Design review of a minibinder against a Streptomyces SMI1/KNR4 family protein

The target is an SMI1/KNR4 family protein from Streptomyces, possibly a single domain of it. Its site is a largely hydrophobic helical surface bordered by strands and loops, which the 90-residue binder covers with three helices. All structures and effects on binding here are computed, and none has been tested experimentally.

Target sequence: MWDDDSEGEYTPLTPSLEQFLTSFVLQETVFGCRNLATTSEPAALPDQSIPLWLDGWYVFEEPSHSFWSVDSALVADISGTRWIGWNGPDAPSAELGKLQMIRG

Starting binder: HDDRDDRARRLRRELRRRQRRYIYRWIRYASDDRERRLVREFLPLYPSWQRRFRSLNDDDPGGRPNVADLVRDFLRKLPRFFRDFYRRYH

Here is the predicted structure of the unmutated complex.
């Protein structure tokens, strides 16, 4: 079986409904955390990061979404912007980037 | 400072508006009744899940699991939800 890179013409052009719903839940969960920060200058993810869902399809005709957990924080990279959500009082690692607080 | 906060708030609102438009597109333009039904069964699960995640306090001594643990558990259960749905409509 060929992979998509070797055939190109088998690359799906639209997201599946399952992937759309999954991406929707993940994005809304990050935005729904008690504390929310963002950065347009994301740094490399630290060693303790755990991938949750990587390089999803183009949802809503946008670039891919990727999600991690880093300690107790949720991290989403969406179209070159990183969003960080957490519920606890401790700020997430500065290794995630230069953060701009949105809510908290 | 205030200008950066305003820009970030606007970006968040635009992303959420876009997501809601795509949900309505899937409901309105789904080509088959299974897709419409899946969206309709999925939507009620989300508000209760969102309330649960917002109520977590990661530093509460009695508050286990933390939000990341809860998300990982939910993600493990999503494929089962989809599989059970499609089995009913096969």
């Amino acid at each position: 079986m060929w992979d998509d890179d070797s055939e190109g013409e088998y690359t799906p052009l639209t997201p599946s409904l399952e992937q759309f719903l999954t991406s929707f839940v993940l994005q809304e969960t990050v935005f729904g955390c008690r504390n929310l920060a963002t950065t347009s200058e994301p740094a490399a993810l630290p060693d303790q990061s755990i991938p949750l869902w990587l390089d999803g399809w183009y949802v809503f005709e946008e670039p891919s979404h990727s999600f991690w957990s880093v300690d107790s924080a949720l991290v989403a990279d969406i179209s070159g912007t990183r969003w960080i959500g957490w519920n606890g009082p401790d700020a997430p690692s500065a290794e995630l980037g230069k953060l701009q607080m949105i809510r908290g | 400072h205030d200008d950066r906060d305003d820009r970030a708030r606007r970006l968040r609102r635009e992303l959420r508006r876009r997501q809601r438009r795509y949900i309505y597109r899937w409901i309105r333009y789904a080509s088959d009744d299974r897709e419409r039904r899946l969206v309709r069964e999925f939507l009620p699960l989300y508000p209760s899940w969102q309330r649960r995640f917002r109520s977590l306090n990661d530093d509460d001594p009695g508050g286990r699991p933390n939000v990341a643990d809860l998300v990982r558990d939910f993600l493990r259960k999503l494929p089962r939800f989809f599989r059970d749905f499609y089995r009913r409509y096969h």

Each mutant alters the baseline, the best binder so far. Mutated residues belong to the binder, and the partners they touch belong to the target.

R72->E + L78->K changes two helix 3 residues: R72 lies against target L52 and hydrogen bonds to S69, while L78 touches T22. The modelled interface deteriorates sharply, leaving no reliable binding mode. New charges may be poorly tolerated on this uncharged surface.

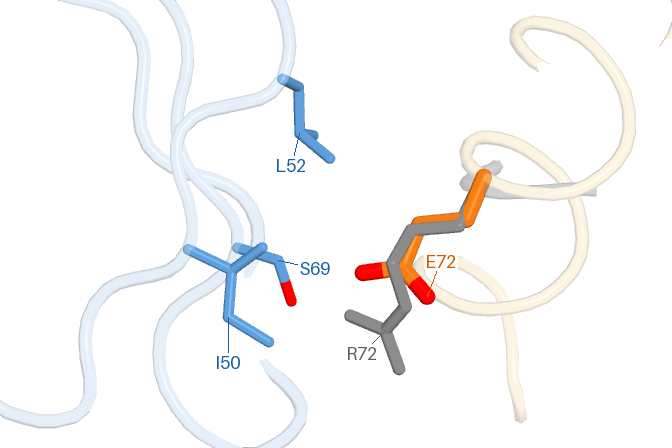
R72->E near target I50, L52 and S69, with the old side chain gray, the new one orange and target residues blue. Each close-up shows one of several predicted models, with close polar atoms joined by dashes; the text follows the consensus of the predictions, so the two can differ.

In helix 1, Q19->M + I23->L replaces a glutamine that touches target F24 and hydrogen bonds to Q27, and an isoleucine against F20 and F24. The pair is predicted to strengthen binding and becomes the baseline. M19 reaches target F20, S23, F24 and Q27, while L23 retains both phenylalanines. Flexible, nonpolar methionine probably suits this aromatic patch better than an amide.

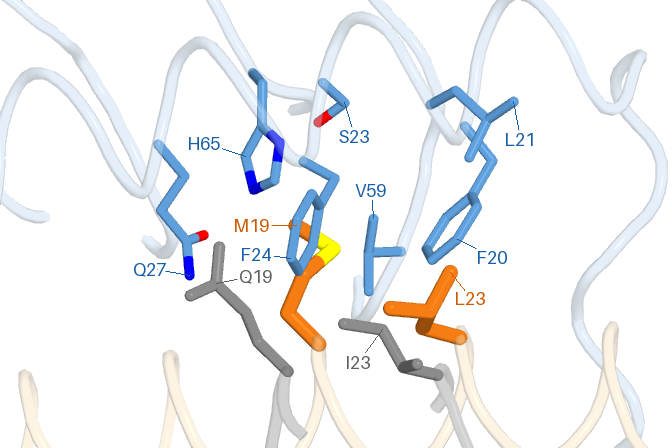
Q19->M + I23->L beside target F20, S23, F24 and Q27.

L38->A + F82->L shrinks side chains touching target L17 and E18, respectively. The modelled interface deteriorates. A38 only grazes target L17, and although L82 reaches both L17 and E18, this apparently fails to compensate.

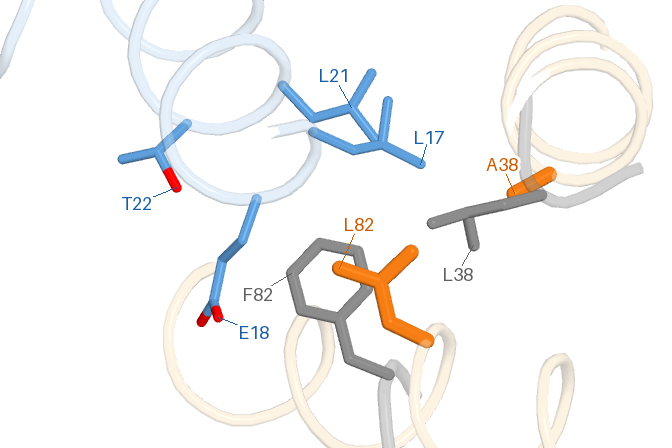
L38->A + F82->L near target L17, E18 and L21.

Y22->Q + W26->Y alters two aromatics: Y22 contacts target L13, F20, W57 and V59, and W26 contacts L13, L17 and F20. The modelled interface improves, and both mutations are carried forward. Q22 keeps target F20 and V59, and Y26 keeps L17 and F20. These reduced contacts do not explain the gain.

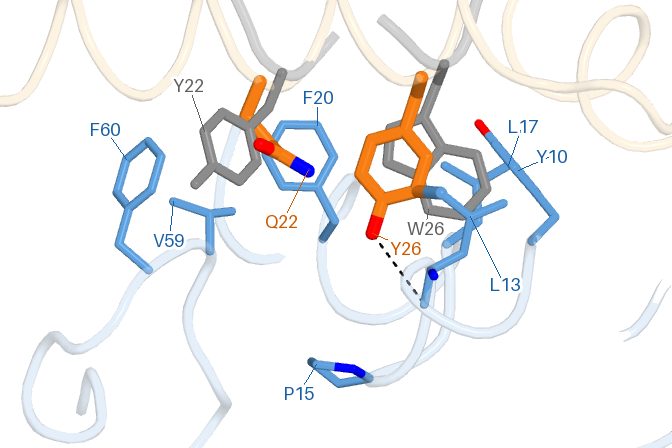
Y22->Q + W26->Y beside target L13, L17, F20 and V59.

L38->E + N57->F replaces a leucine against target L17 and L21, and a loop asparagine that touches R34 and hydrogen bonds to N87. Predicted binding weakens greatly, and the binder cannot be placed reliably. A carboxylate among leucines or the loss of asparagine's hydrogen bond could be responsible.

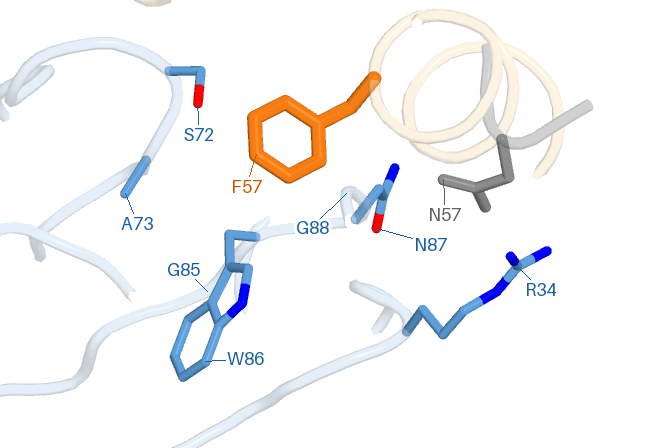
N57->F overlaid on the baseline pose, near target R34 and N87.

A8->P + L11->V + R12->P + F42->Y changes helix 1 residues covering target I102, W83 and F31, plus a helix 2 contact with L21 and V25. The modelled interface deteriorates severely, with no convincing complex. The prolines probably disrupt helix 1, since they cannot donate backbone hydrogen bonds.

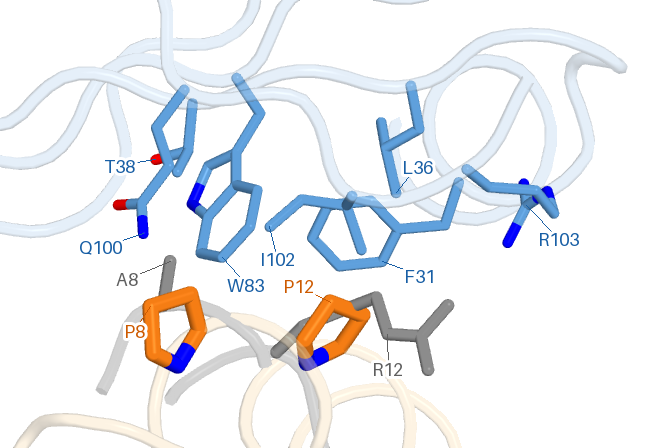
A8->P + R12->P near target F31, W83 and I102.

Y26->M + Y86->F replaces one tyrosine resting on target L17 and F20 and another hydrogen bonded to E18. This is predicted to weaken binding considerably. M26 keeps the same partners, but F86 has no stable contact. The missing hydroxyl may matter, as may the lost ring at binder position 26.

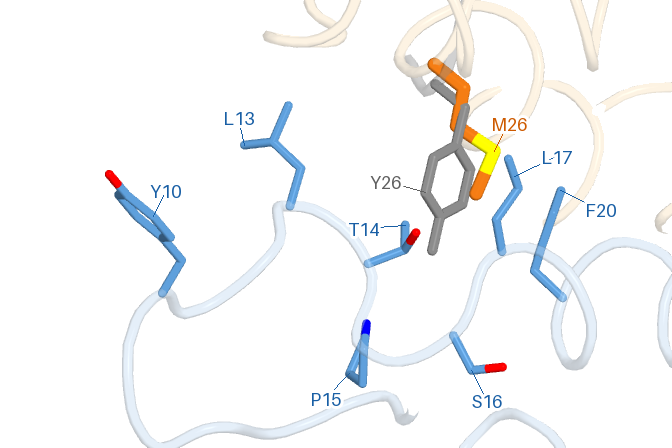
Y26->M beside target L17 and F20.

In R12->Y + L23->K, the arginine lies on target F31 and W83 near the like-charged R103, and the leucine on F20 and F24. The modelled interface deteriorates markedly. The binder shifts, with Y12 adding target L36 and I102 and K23 losing F20. Lysine's charge on the aromatic patch is a plausible cause, though tyrosine's bulk may contribute.

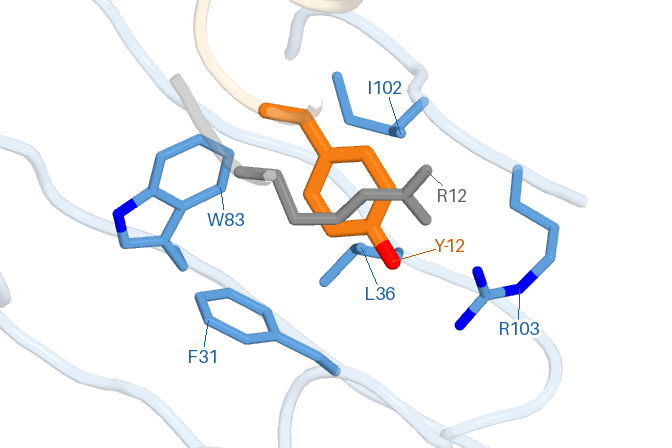
R12->Y among target F31, L36, W83, I102 and R103.

R16->K + D32->R + E35->W + Y46->N involves R16's salt bridge to target E28, E35's contacts with Y10 and L17, and Y46's with V25 and E28; D32 has no regular partner. Predicted binding is much weaker, with no dependable pose. Losing the Y46 ring may uncover hydrophobic surface, but the effects cannot be separated.

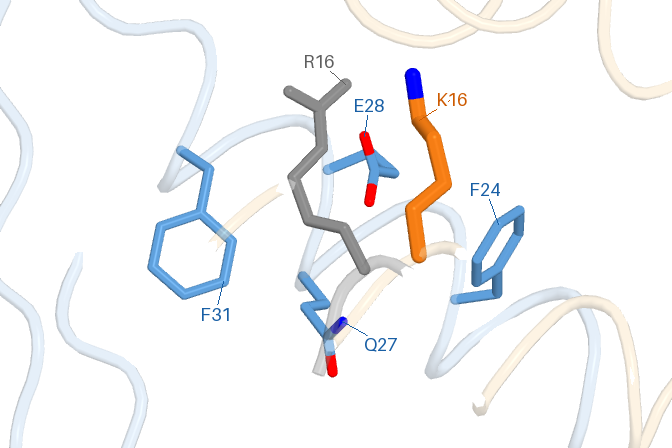
R16->K near target E28 and F31.

S31->D + F42->L + R72->Y + F82->Y changes a serine grazing target Y10 and residues contacting L21 and V25, L52 and S69, and E18, respectively. The modelled interface deteriorates badly, and no clear arrangement emerges. Reshaping several large side chains together may spoil the fit.

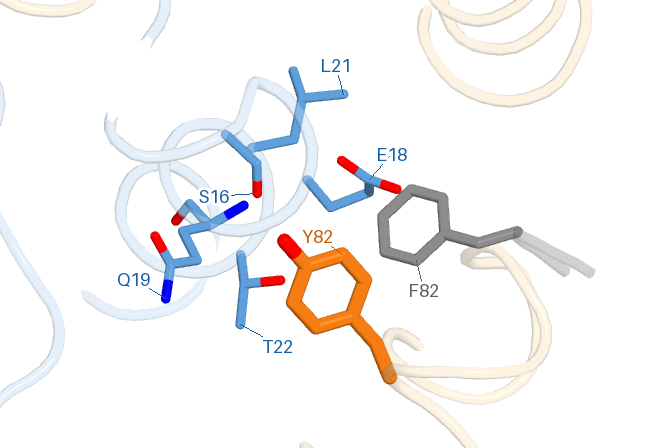
F82->Y overlaid on the baseline pose, near target E18, L21 and T22.

Y29->E + N66->T alters a marginal contact with target Y10 and a loop contact with S72. Predicted binding is essentially unchanged, so the baseline stays. E29 has no lasting partner and T66 still meets target S72, suggesting tolerant positions at the rim.

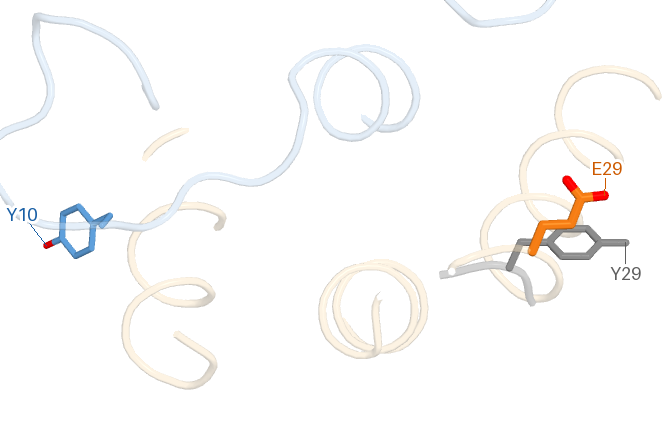
Y29->E near target Y10.

L15->E + S31->A + E35->Y + F82->L replaces a leucine nestled against target F31, I78 and S79, along with residues near Y10, L17 and E18. The mutant is predicted to weaken binding greatly and has no trustworthy pose. Burying a charge at binder position 15 is a likely contributor.

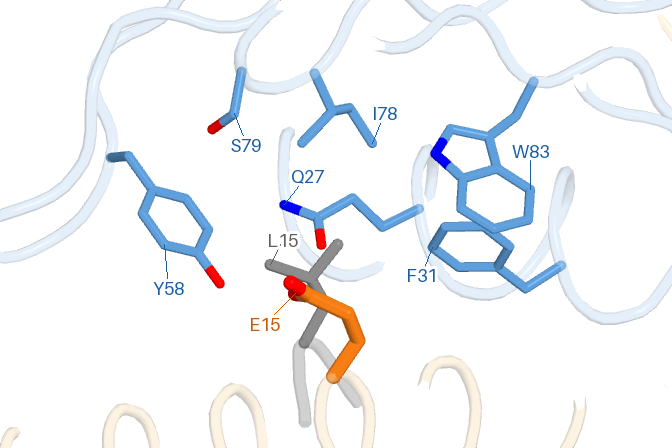
L15->E among target F31, I78, S79 and W83.

M19->D + F74->V changes the methionine spanning target F20, S23, F24 and Q27, and a phenylalanine on V25. The modelled interface deteriorates steeply, leaving the binder's placement uncertain. Both replacements offer less nonpolar surface, and aspartate is probably costly to bury beside aromatic rings.

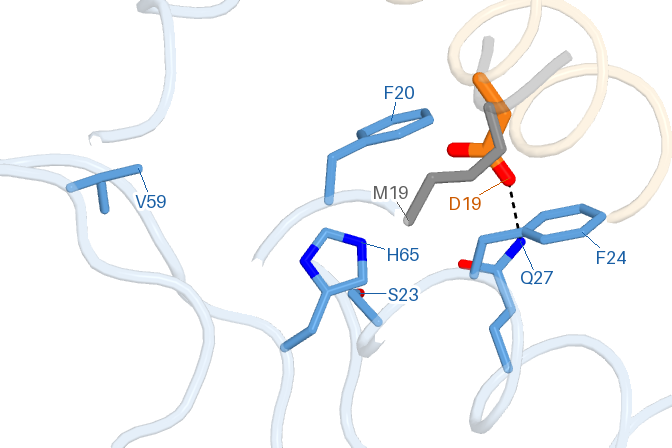
M19->D beside target F20, S23, F24 and Q27.

In R12->M + E14->R + L15->I + W49->Y, R12 touches target F31 and W83, L15 touches F31, I78 and S79, and the other two lack consistent partners. The modelled interface improves, making this the baseline. M12 keeps its aromatic partners without placing a positive charge near target R103. I15 adds target W83, while Y49 meets V25 and hydrogen bonds to T29. Reduced repulsion and added contacts may both help, though no mutation is isolated.

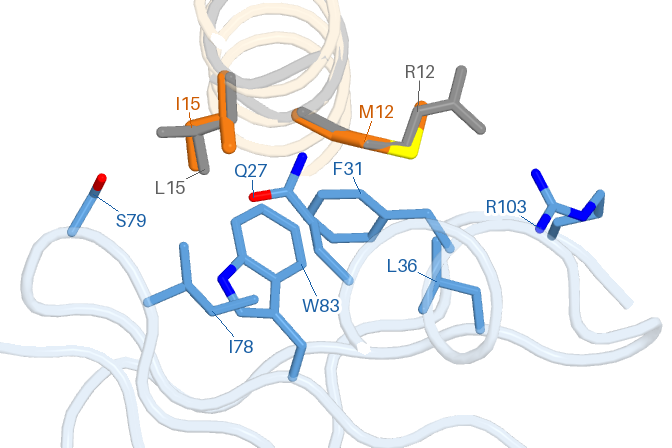
R12->M + L15->I near target F31, I78, W83 and R103.

R25->Y + V71->I changes an arginine without stable contacts and a valine surrounded by target L26, T29, L52 and L74. Predicted binding weakens. Y25 finds no partner, and I71 retains only target L26 and L74, suggesting that the extra carbon fits poorly.

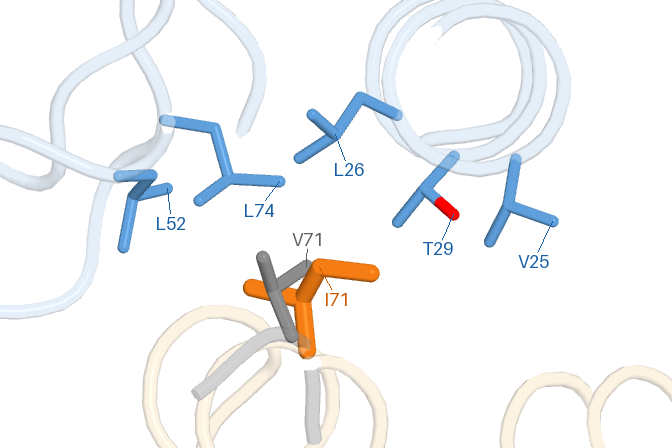
V71->I among target L26, T29, L52 and L74.

R4->P + D59->Q + R72->I + L78->W affects, in order, a glancing contact with target Q100, a salt bridge to R34, contacts with L52 and S69, and packing against T22. The modelled interface holds about level, and the baseline is retained. Of the new residues, only I72 keeps a partner, target L52. The binder shifts and its R34 forms a salt bridge with target E18, perhaps offsetting the losses.

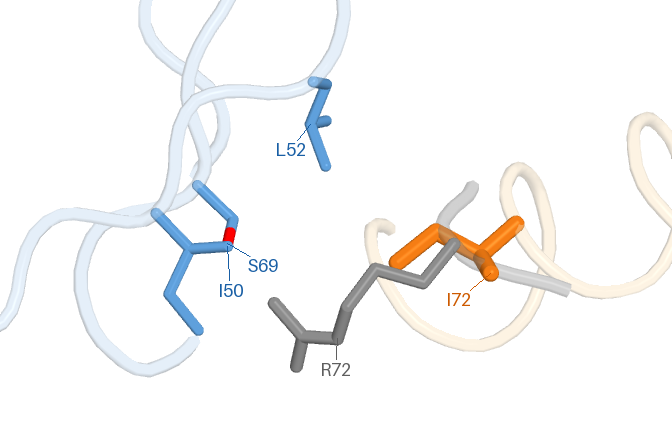
R72->I near target I50, L52 and S69.

M19->R + R20->Y + G63->S + N66->S replaces the methionine on the target's F20 and F24 patch, an arginine grazing F24 and E28, an unengaged glycine and an asparagine on S72. This is predicted to weaken binding. R19 hydrogen bonds to target S23 and H65, and Y20 to E28, but these bonds may not repay the cost of burying charge.

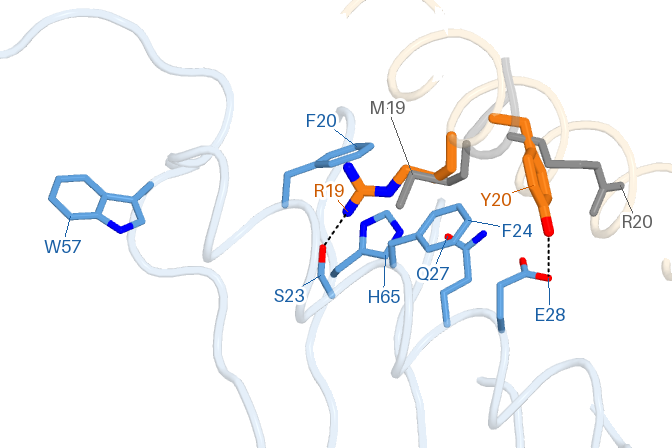
M19->R + R20->Y beside target S23, F24, E28 and H65.

Y29->D + V71->I changes a tyrosine now without regular contacts and the valine among target L26, T29, L52 and L74. The modelled interface deteriorates. D29 stays unengaged, while I71 again loses target T29 and L52. The recurrence implicates isoleucine, although it is never tested alone.

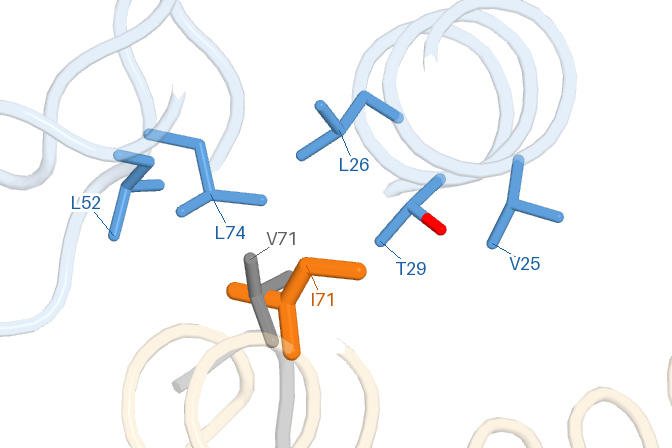
V71->I beside target V25, L26, T29, L52 and L74.

The best design carries R12->M + E14->R + L15->I + Q19->M + Y22->Q + I23->L + W26->Y + W49->Y and is predicted to bind much more strongly than the starting binder, with a confidently modelled interface.

Final binder: HDDRDDRARRLMRRIRRRMRRQLYRYIRYASDDRERRLVREFLPLYPSYQRRFRSLNDDDPGGRPNVADLVRDFLRKLPRFFRDFYRRYH

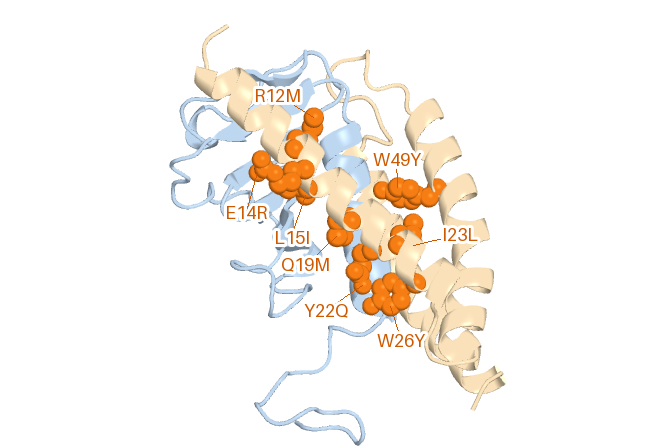
The final complex, with the target pale blue, the binder pale orange and mutated side chains as orange spheres.

The predictions favor nonpolar side chains along binder helix 1: M12 and I15 against target F31 and W83, and M19 and L23 against target F20 and F24. Binder Y26, L38, F42, Y46 and Y49 extend this cover across target L17, L21, V25 and T29, while compact V71 appears to suit the space between target L26, T29, L52 and L74. The favored design also keeps polar links from binder R16 to target E28 and from binder Y86 to target E18.

Because the mutations come in groups, individual preferences remain inferences. The predictions argue against charges at binder positions 15, 19, 23 and 38, prolines within helix 1's contact stretch, shrinking L38 and enlarging V71. They favor a close hydrophobic fit in the center, with hydrogen bonds and salt bridges around it.